# Fitting a helical minibinder to a DUF768 protein

A proline sits in a loop of the DUF768 domain-containing protein from Devosiaceae, with glutamates on one side of it and nonpolar residues on the other. This loop, a nearby glycine-rich loop and the adjoining helices form the site for a 91-residue minibinder.

Target sequence: MHDLYGWLNEQNGGIRTYAEFHRKAQQLAREDAENAAILALLGRVAARFVARYEGEPLPVDNASDAVVEFRDLLNKATEITSASDTDKLAFANMVATFDLPGVKTN

Starting binder: GLTKEEKAKKKLLEKIEFIEHLLNDENASAEDIEYDVKNFKKAFKKQKKHLSKEDKKEVKKEIKKLVKDIKKSDKVSEKAIKILEEAIKEL

Computed backbone of the complex, before any changes:
């Protein structure tokens, strides 16, 4: 979890960032049973962003907003790893339906 | 609202604009440029049939500029340049 956050902070707001995040999160989910569900859900947030912008324009301002929001989400995910089971479940449920800016506005 | 022709032109020009933006981003690599050029190719295949003759000229000009800017950068991808040059030939 923490290593993904550090990696994401060094990335740009381009579509490849989210495609690579999804790949990395899938791999880490196989290696981290405790966080596998949250990692898979975070990966799906990234995958939906990739799908939304496949062959479609990604305005620079929207890219900037999305990457900031995704970094914040991942920072919260890092913090939640030490939280109660109730808080972890609540966070996972929120992530399961979370969409980055621009995904909902086709 | 925008016509189909206007939407097609806007989509292609905005994708070119984003790739130009990435060329100036210190955290963007040649692989990032190549990925977004492949994404542009998908948009181009879908949208080119909706472009007017005048819009084709404008898009062609912007693709040529992008090729020039990529070649001047430290983020050169031969595959990305080939994709863009093929798009130029199709316009």
């Amino acid at each position: 979890m923490h290593d993904l956050y550090g990696w994401l902070n060094e990335q740009n707001g381009g579509i490849r960032t989210y495609a690579e995040f999804h790949r990395k999160a899938q791999q880490l989910a196989r290696e981290d049973a405790e966080n596998a569900a949250i990692l898979a859900l975070l990966g799906r947030v990234a995958a939906r962003f990739v799908a939304r912008y496949e062959g479609e324009p990604l305005p620079v301002d929207n890219a900037s907003d999305a990457v900031v929001e995704f970094r914040d989400l991942l920072n919260k995910a890092t913090e939640i790893t030490s939280a109660s089971d109730t808080d972890k479940l609540a966070f996972a449920n929120m992530v399961a339906t979370f969409d980055l800016p621009g995904v909902k506005t086709n | 609202g925008l016509t189909k022709e206007e939407k097609a032109k806007k989509k292609l020009l905005e994708k070119i604009e984003f790739i130009e933006h990435l060329l100036n981003d210190e955290n963007a690599s040649a692989e990032d440029i190549e990925y977004d050029v492949k994404n542009f190719k998908k948009a181009f295949k879908k949208q080119k049939k909706h472009l007017s003759k005048e819009d084709k000229k404008e898009v062609k000009k912007e693709i040529k500029k992008l090729v020039k800017d990529i070649k001047k950068s430290d983020k050169v991808s031969e595959k990305a340049i080939k994709i863009l040059e093929e798009a130029i030939k199709e316009l």

All structures and binding outcomes here are computational estimates, and none has been measured. Each variant is made from the best design so far, called the baseline, and compared with it.

## Helix 2 beside the target's Ile15

Against the target, the p.Asp36Glu variant is predicted to perform better than the starting design. Asp36, on binder helix 2, only grazes the target's Ile15 and Arg16, whereas glutamate rests against Ile15 and hydrogen-bonds to its backbone. The extra methylene probably brings the carboxylate within reach. Glu36 joins the baseline.

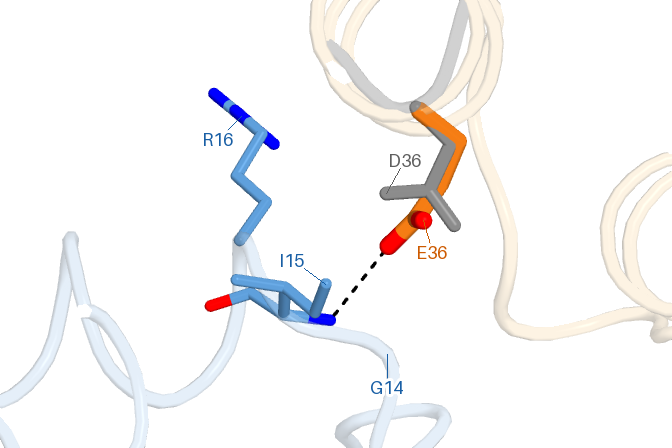
The p.Asp36Glu site, with the old side chain gray, the new one orange and target Gly14, Ile15 and Arg16 blue. These views use one predicted model apiece and draw its polar contacts as dashes; the description keeps to bonds found in a majority of the models.

The model suggests that p.Glu36Trp leaves affinity far lower than before. No reliable pose emerges, so the explanation is an inference: a bulky indole cannot replace the carboxylate at the backbone of target Ile15. Glutamate stays.

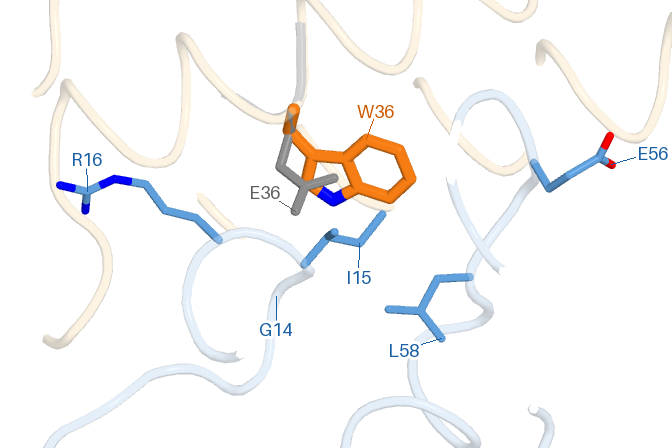
The p.Glu36Trp variant laid onto the baseline pose, near target Ile15, Arg16, Glu56 and Leu58.

## The nonpolar patch and the polar rim

With p.Phe18Leu in place, predicted binding falls. Phe18, on binder helix 1, lies against the target's Gly14, Leu58, Val60 and Ala63, while leucine reaches only Leu58. Binder Lys15 gains a hydrogen bond to the backbone of target Tyr53, but this apparently cannot repay the lost nonpolar packing. Phe18 is kept.

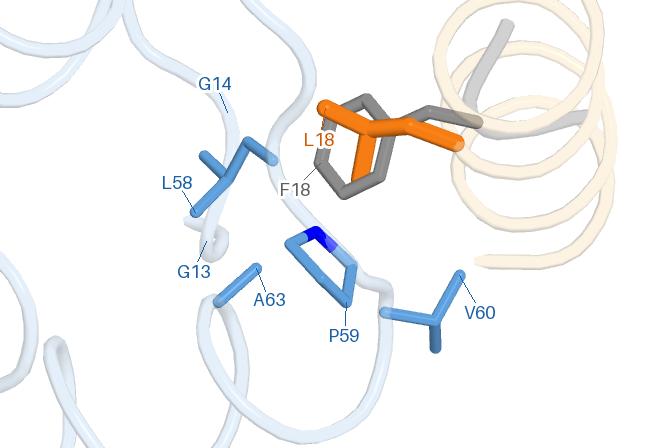
The p.Phe18Leu site among target Gly14, Leu58, Val60 and Ala63.

Following p.Asn27Asp, computed binding is greatly reduced. This binder loop position still touches target Glu10, but its backbone hydrogen bond to target Asn12 disappears. A new negative charge beside Glu10 may push the loop out of place, so Asn27 remains.

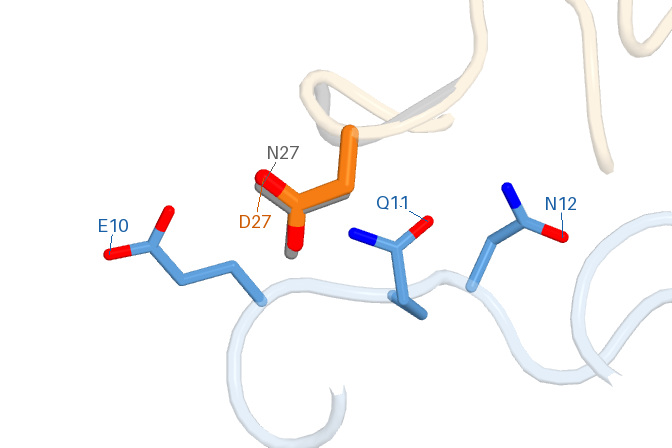
The p.Asn27Asp site beside target Glu10, Gln11 and Asn12.

The mutation p.Lys42Arg is expected to make the design bind much worse. On helix 2, either side chain contacts target Glu54 and forms a salt bridge with it, so the local contacts do not explain the drop. Elsewhere, binder Lys15 loses contact with target Pro57, and binder Lys46 loses its salt bridge to target Glu56. The baseline keeps lysine.

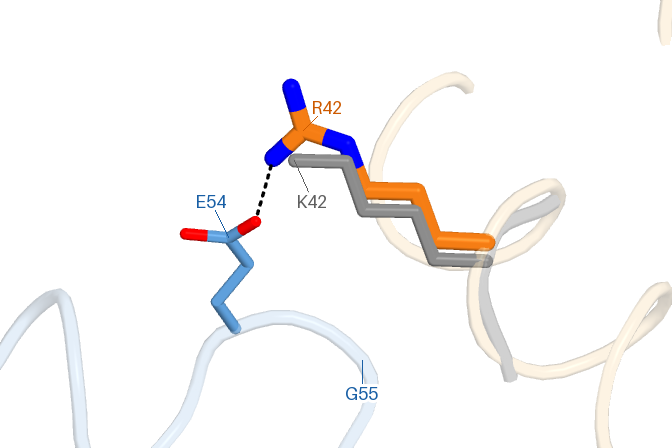
The p.Lys42Arg site with target Glu54 and Gly55.

The p.His21Phe variant performs far worse than the baseline in the prediction. Both rings reach from helix 1 to target Val60, and the contacts leave the difference unexplained. Histidine, the smaller and more polar residue, is retained.

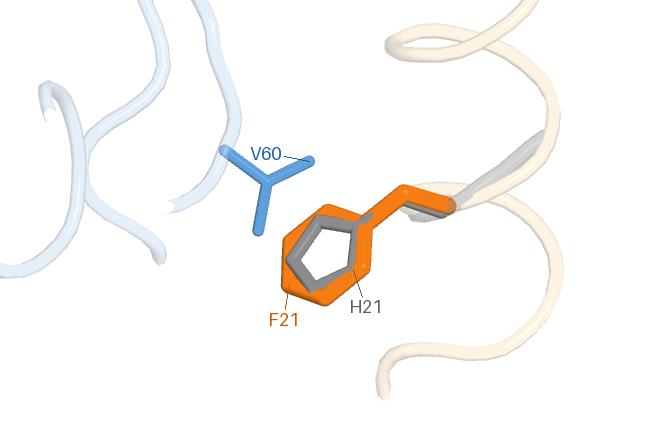
The p.His21Phe site next to target Val60.

## Where helix meets helix

Modelling suggests that p.Tyr35Val lowers affinity sharply. Binder Tyr35 spreads across Ile15, Arg16 and Ala19 on a target helix, and the variant cannot be placed with confidence. Valine is probably too short to cover that surface, and its branching near the backbone is less suited to a helix. Tyr35 stays.

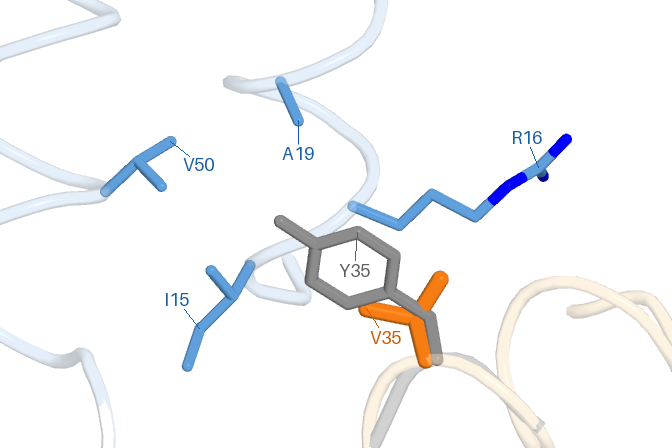
The p.Tyr35Val variant overlaid on the baseline pose, with target Ile15, Arg16, Ala19 and Val50.

With p.Glu36Ile in place, modelled binding falls steeply, and the pose is uncertain. Although the neighbouring target residue, Ile15, is nonpolar, the binder's glutamate also engages its polar backbone. An isoleucine side chain cannot form that hydrogen bond, and the mutation is dropped.

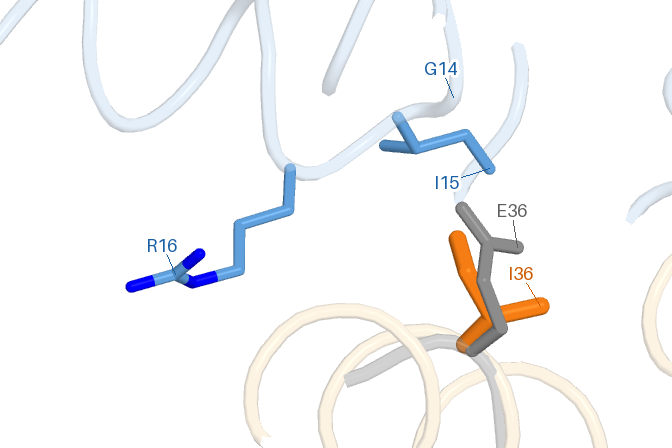
The p.Glu36Ile variant on the baseline pose, beside target Gly14, Ile15 and Arg16.

Following p.Glu36Leu, predicted binding is much reduced, again without a dependable pose. Leucine suits helices well, so helix preference is an unlikely common cause. Taken together, the variants at this position suggest a need for a hydrogen-bond acceptor with enough reach, which the retained Glu36 supplies.

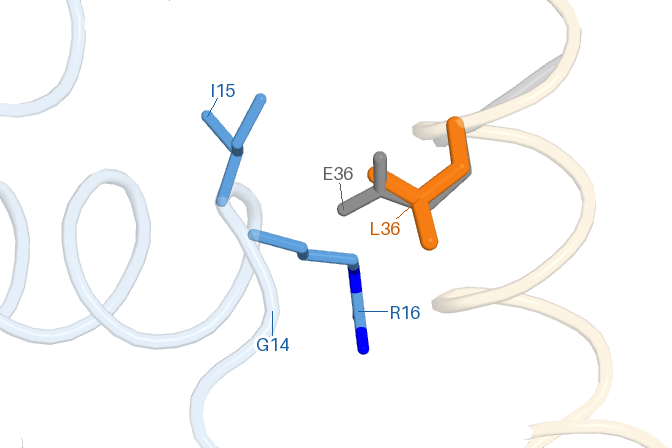
The p.Glu36Leu variant superimposed on the baseline pose, with target Gly14, Ile15 and Arg16.

## Helix 1 across the target's loops

The mutation p.Leu22Pro is predicted to make binding far weaker. Binder Leu22 leans on target Asn12, while the variant has no trustworthy placement. Proline lacks the backbone amide hydrogen used in helical bonding, so it may distort helix 1 as well as remove that contact. Leucine remains.

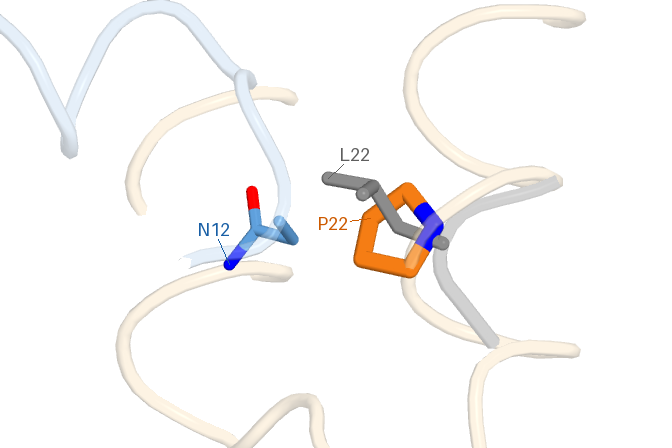
The p.Leu22Pro variant laid onto the baseline pose near target Asn12.

Against the target, the p.Lys11Ile form is computed to perform far worse than the baseline. Isoleucine preserves the contact with target Pro57 but gives up lysine's salt bridge to Glu56. Binder Lys46 also loses its bridge to Glu56, and binder Lys15 leaves Pro57 while gaining a hydrogen bond to the backbone of target Tyr53. Depriving Glu56 of positive partners is the likely cost, and Lys11 stays.

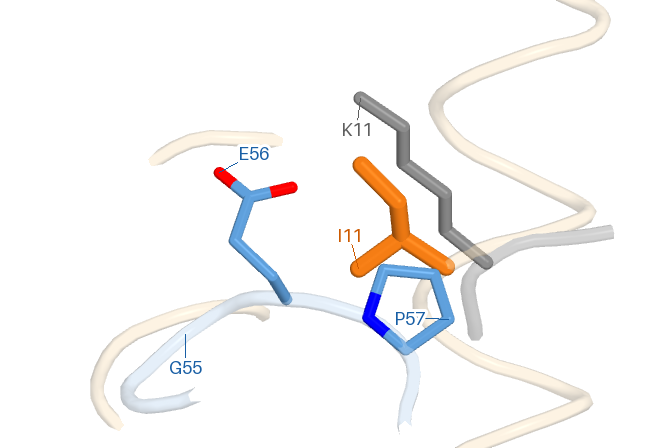
The p.Lys11Ile site with target Gly55, Glu56 and Pro57.

The model suggests that p.Phe18Tyr leaves affinity much lower, and it offers no convincing pose. Tyrosine adds only a hydroxyl, but that group may find neither room nor a bonding partner among target Gly14, Leu58, Val60 and Ala63. Alongside the leucine result, this points to a close, nonpolar fit for phenylalanine, which is kept.

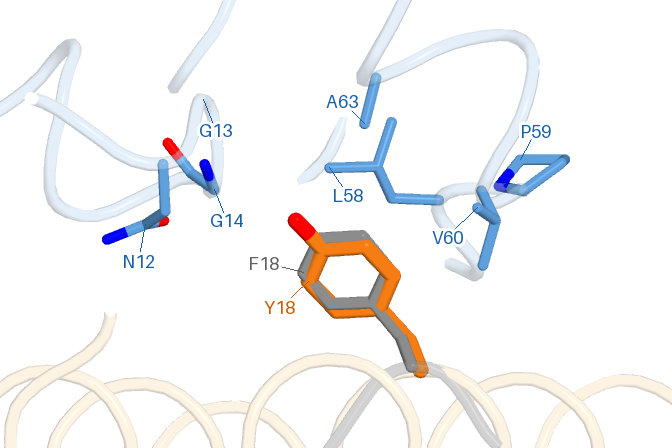
The p.Phe18Tyr site among target Asn12, Gly14, Leu58, Val60 and Ala63.

## Helix 2 at the acidic loop

With p.Lys42Gln in place, expected binding drops sharply. Neutral glutamine loses the salt bridge and merely brushes target Glu54 and Gly55. Binder Lys15 also loses contact with Gly55, and the bridge from binder Lys46 to target Glu56 disappears, as it does with arginine. Charge alone cannot explain both variants, so Lys42, which stays, may also help position its neighbours.

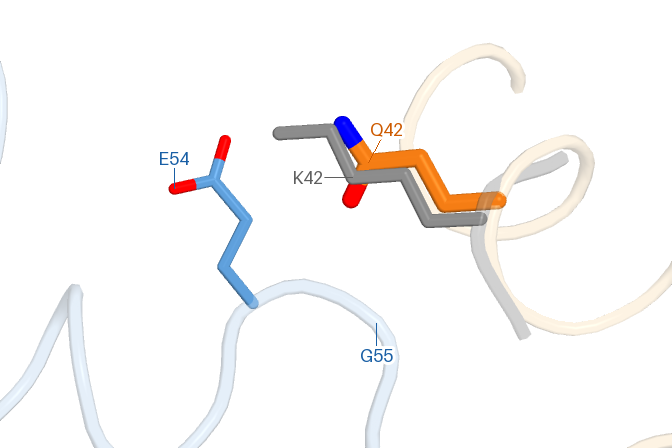
The p.Lys42Gln site beside target Glu54 and Gly55.

Following p.Asn39Arg, modelled binding is reduced. Binder Asn39 touches target Glu54 and hydrogen-bonds to the Gly55 backbone. Arginine instead contacts target Ile15 and bonds to the backbones of Tyr53 and Glu56. Binder Asn27 gains packing against target Asn12, but binder Lys15, Tyr35 and Glu36 lose theirs against target Gly55, Ala19 and Ile15, respectively. The long side chain seems to make its contacts at its neighbours' expense, and Asn39 is retained.

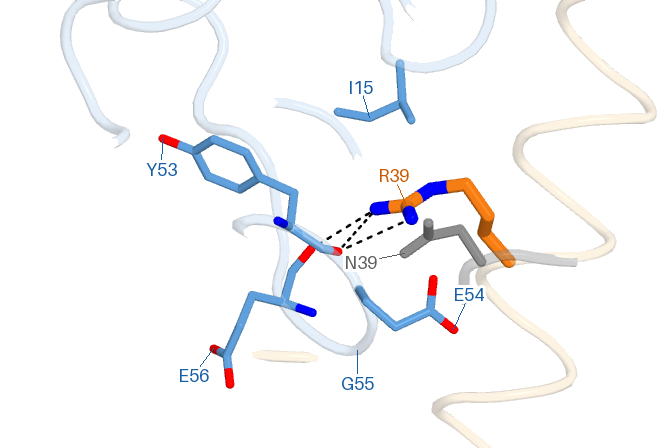
The p.Asn39Arg site with target Ile15 and Tyr53 through Glu56.

## Helix 1 at the target's Pro57 and Asn12

The mutation p.Glu14Tyr is expected to weaken binding greatly. Binder Glu14 sits against target Pro57. Aromatic rings often stack well on proline, yet this variant yields no reliable pose, and the original contact does not reveal why. Glu14 remains.

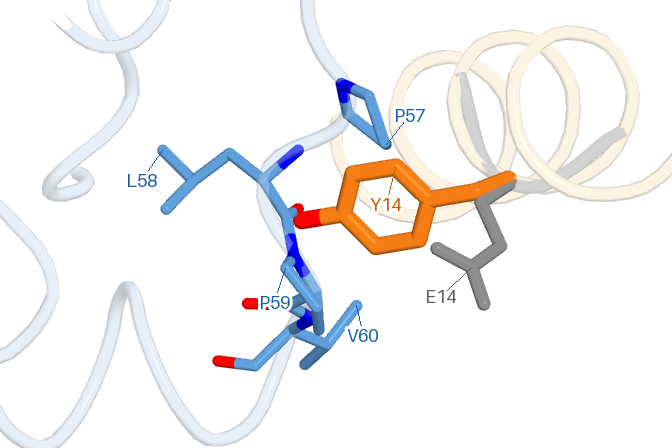
The p.Glu14Tyr variant overlaid on the baseline pose, with target Pro57 through Val60.

The p.Leu22Tyr variant is predicted to perform far worse than the baseline, and its placement is uncertain. Tyrosine has an ordinary backbone, so helix breaking is unlikely to explain both this result and the proline one. The space beside target Asn12 may simply suit the shape of leucine, which is kept.

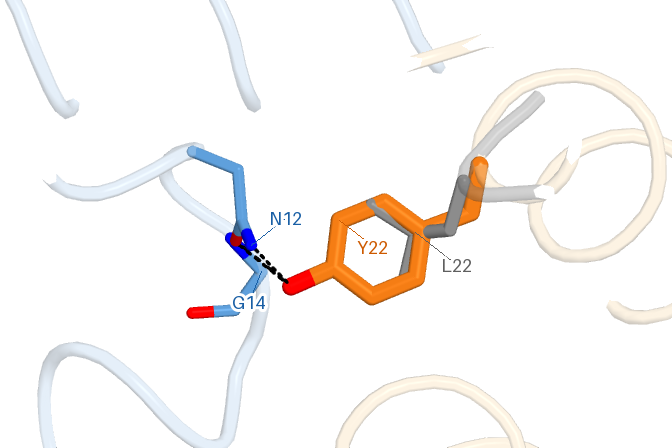
The p.Leu22Tyr site near target Asn12 and Gly14.

The model suggests that p.Lys15Ala leaves affinity higher than before. Binder Lys15 runs along target Gly55, Glu56 and Pro57 and hydrogen-bonds to the Glu56 backbone, whereas alanine touches only Pro57. Meanwhile, binder Asn39 gains hydrogen bonds to the backbones of target Tyr53 and Glu56, and binder Lys42 loses packing against Glu54 but keeps its salt bridge. Trimming the lysine plausibly lets the target loop settle against Asn39. Ala15 is carried forward.

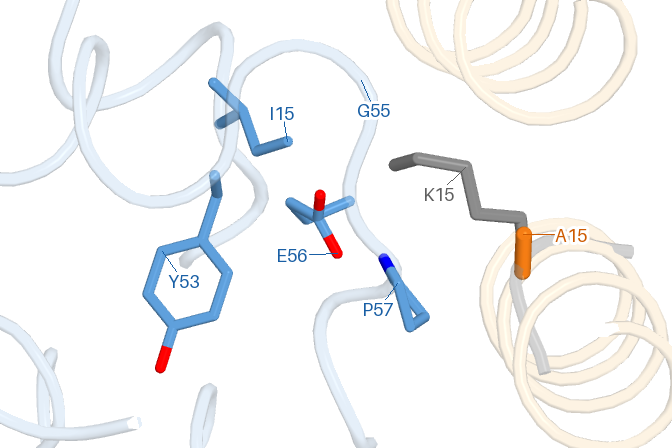
The p.Lys15Ala site with target Tyr53, Gly55, Glu56 and Pro57.

## The whole interface

The best design is p.Lys15Ala/p.Asp36Glu, which is predicted to bind far better than the starting binder and has a confidently modelled interface.

Final binder: GLTKEEKAKKKLLEAIEFIEHLLNDENASAEDIEYEVKNFKKAFKKQKKHLSKEDKKEVKKEIKKLVKDIKKSDKVSEKAIKILEEAIKEL

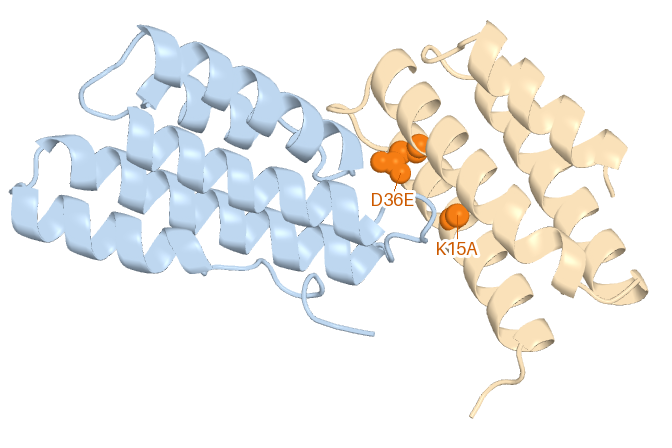
The final complex, with the target pale blue, the binder pale orange and the side chains that differ from the start as orange spheres.

The predictions favor a binder with two aromatic anchors: Phe18 on the target's nonpolar patch around Leu58 and Val60, and Tyr35 across Ile15, Arg16 and Ala19. They also favor polar side chains sized to meet the target's backbone, with Glu36 reaching Ile15 and Asn39 reaching Tyr53, Gly55 and Glu56, apparently helped by a small residue at binder position 15.

Around this core, binder Lys11, Lys42 and Lys46 pair with the target's Glu54 and Glu56, while binder Asp32, untested here, engages target Asn12 and Arg16. Binder Glu14, His21, Leu22 and Asn27 are each preferred to the replacements tried. The predictions argue against hydrophobic residues at position 36, a negative charge beside target Glu10, proline at position 22, and long side chains at positions 15 and 39. Even conservative exchanges, such as tyrosine for Phe18 or arginine for Lys42, carry a large predicted cost against this target.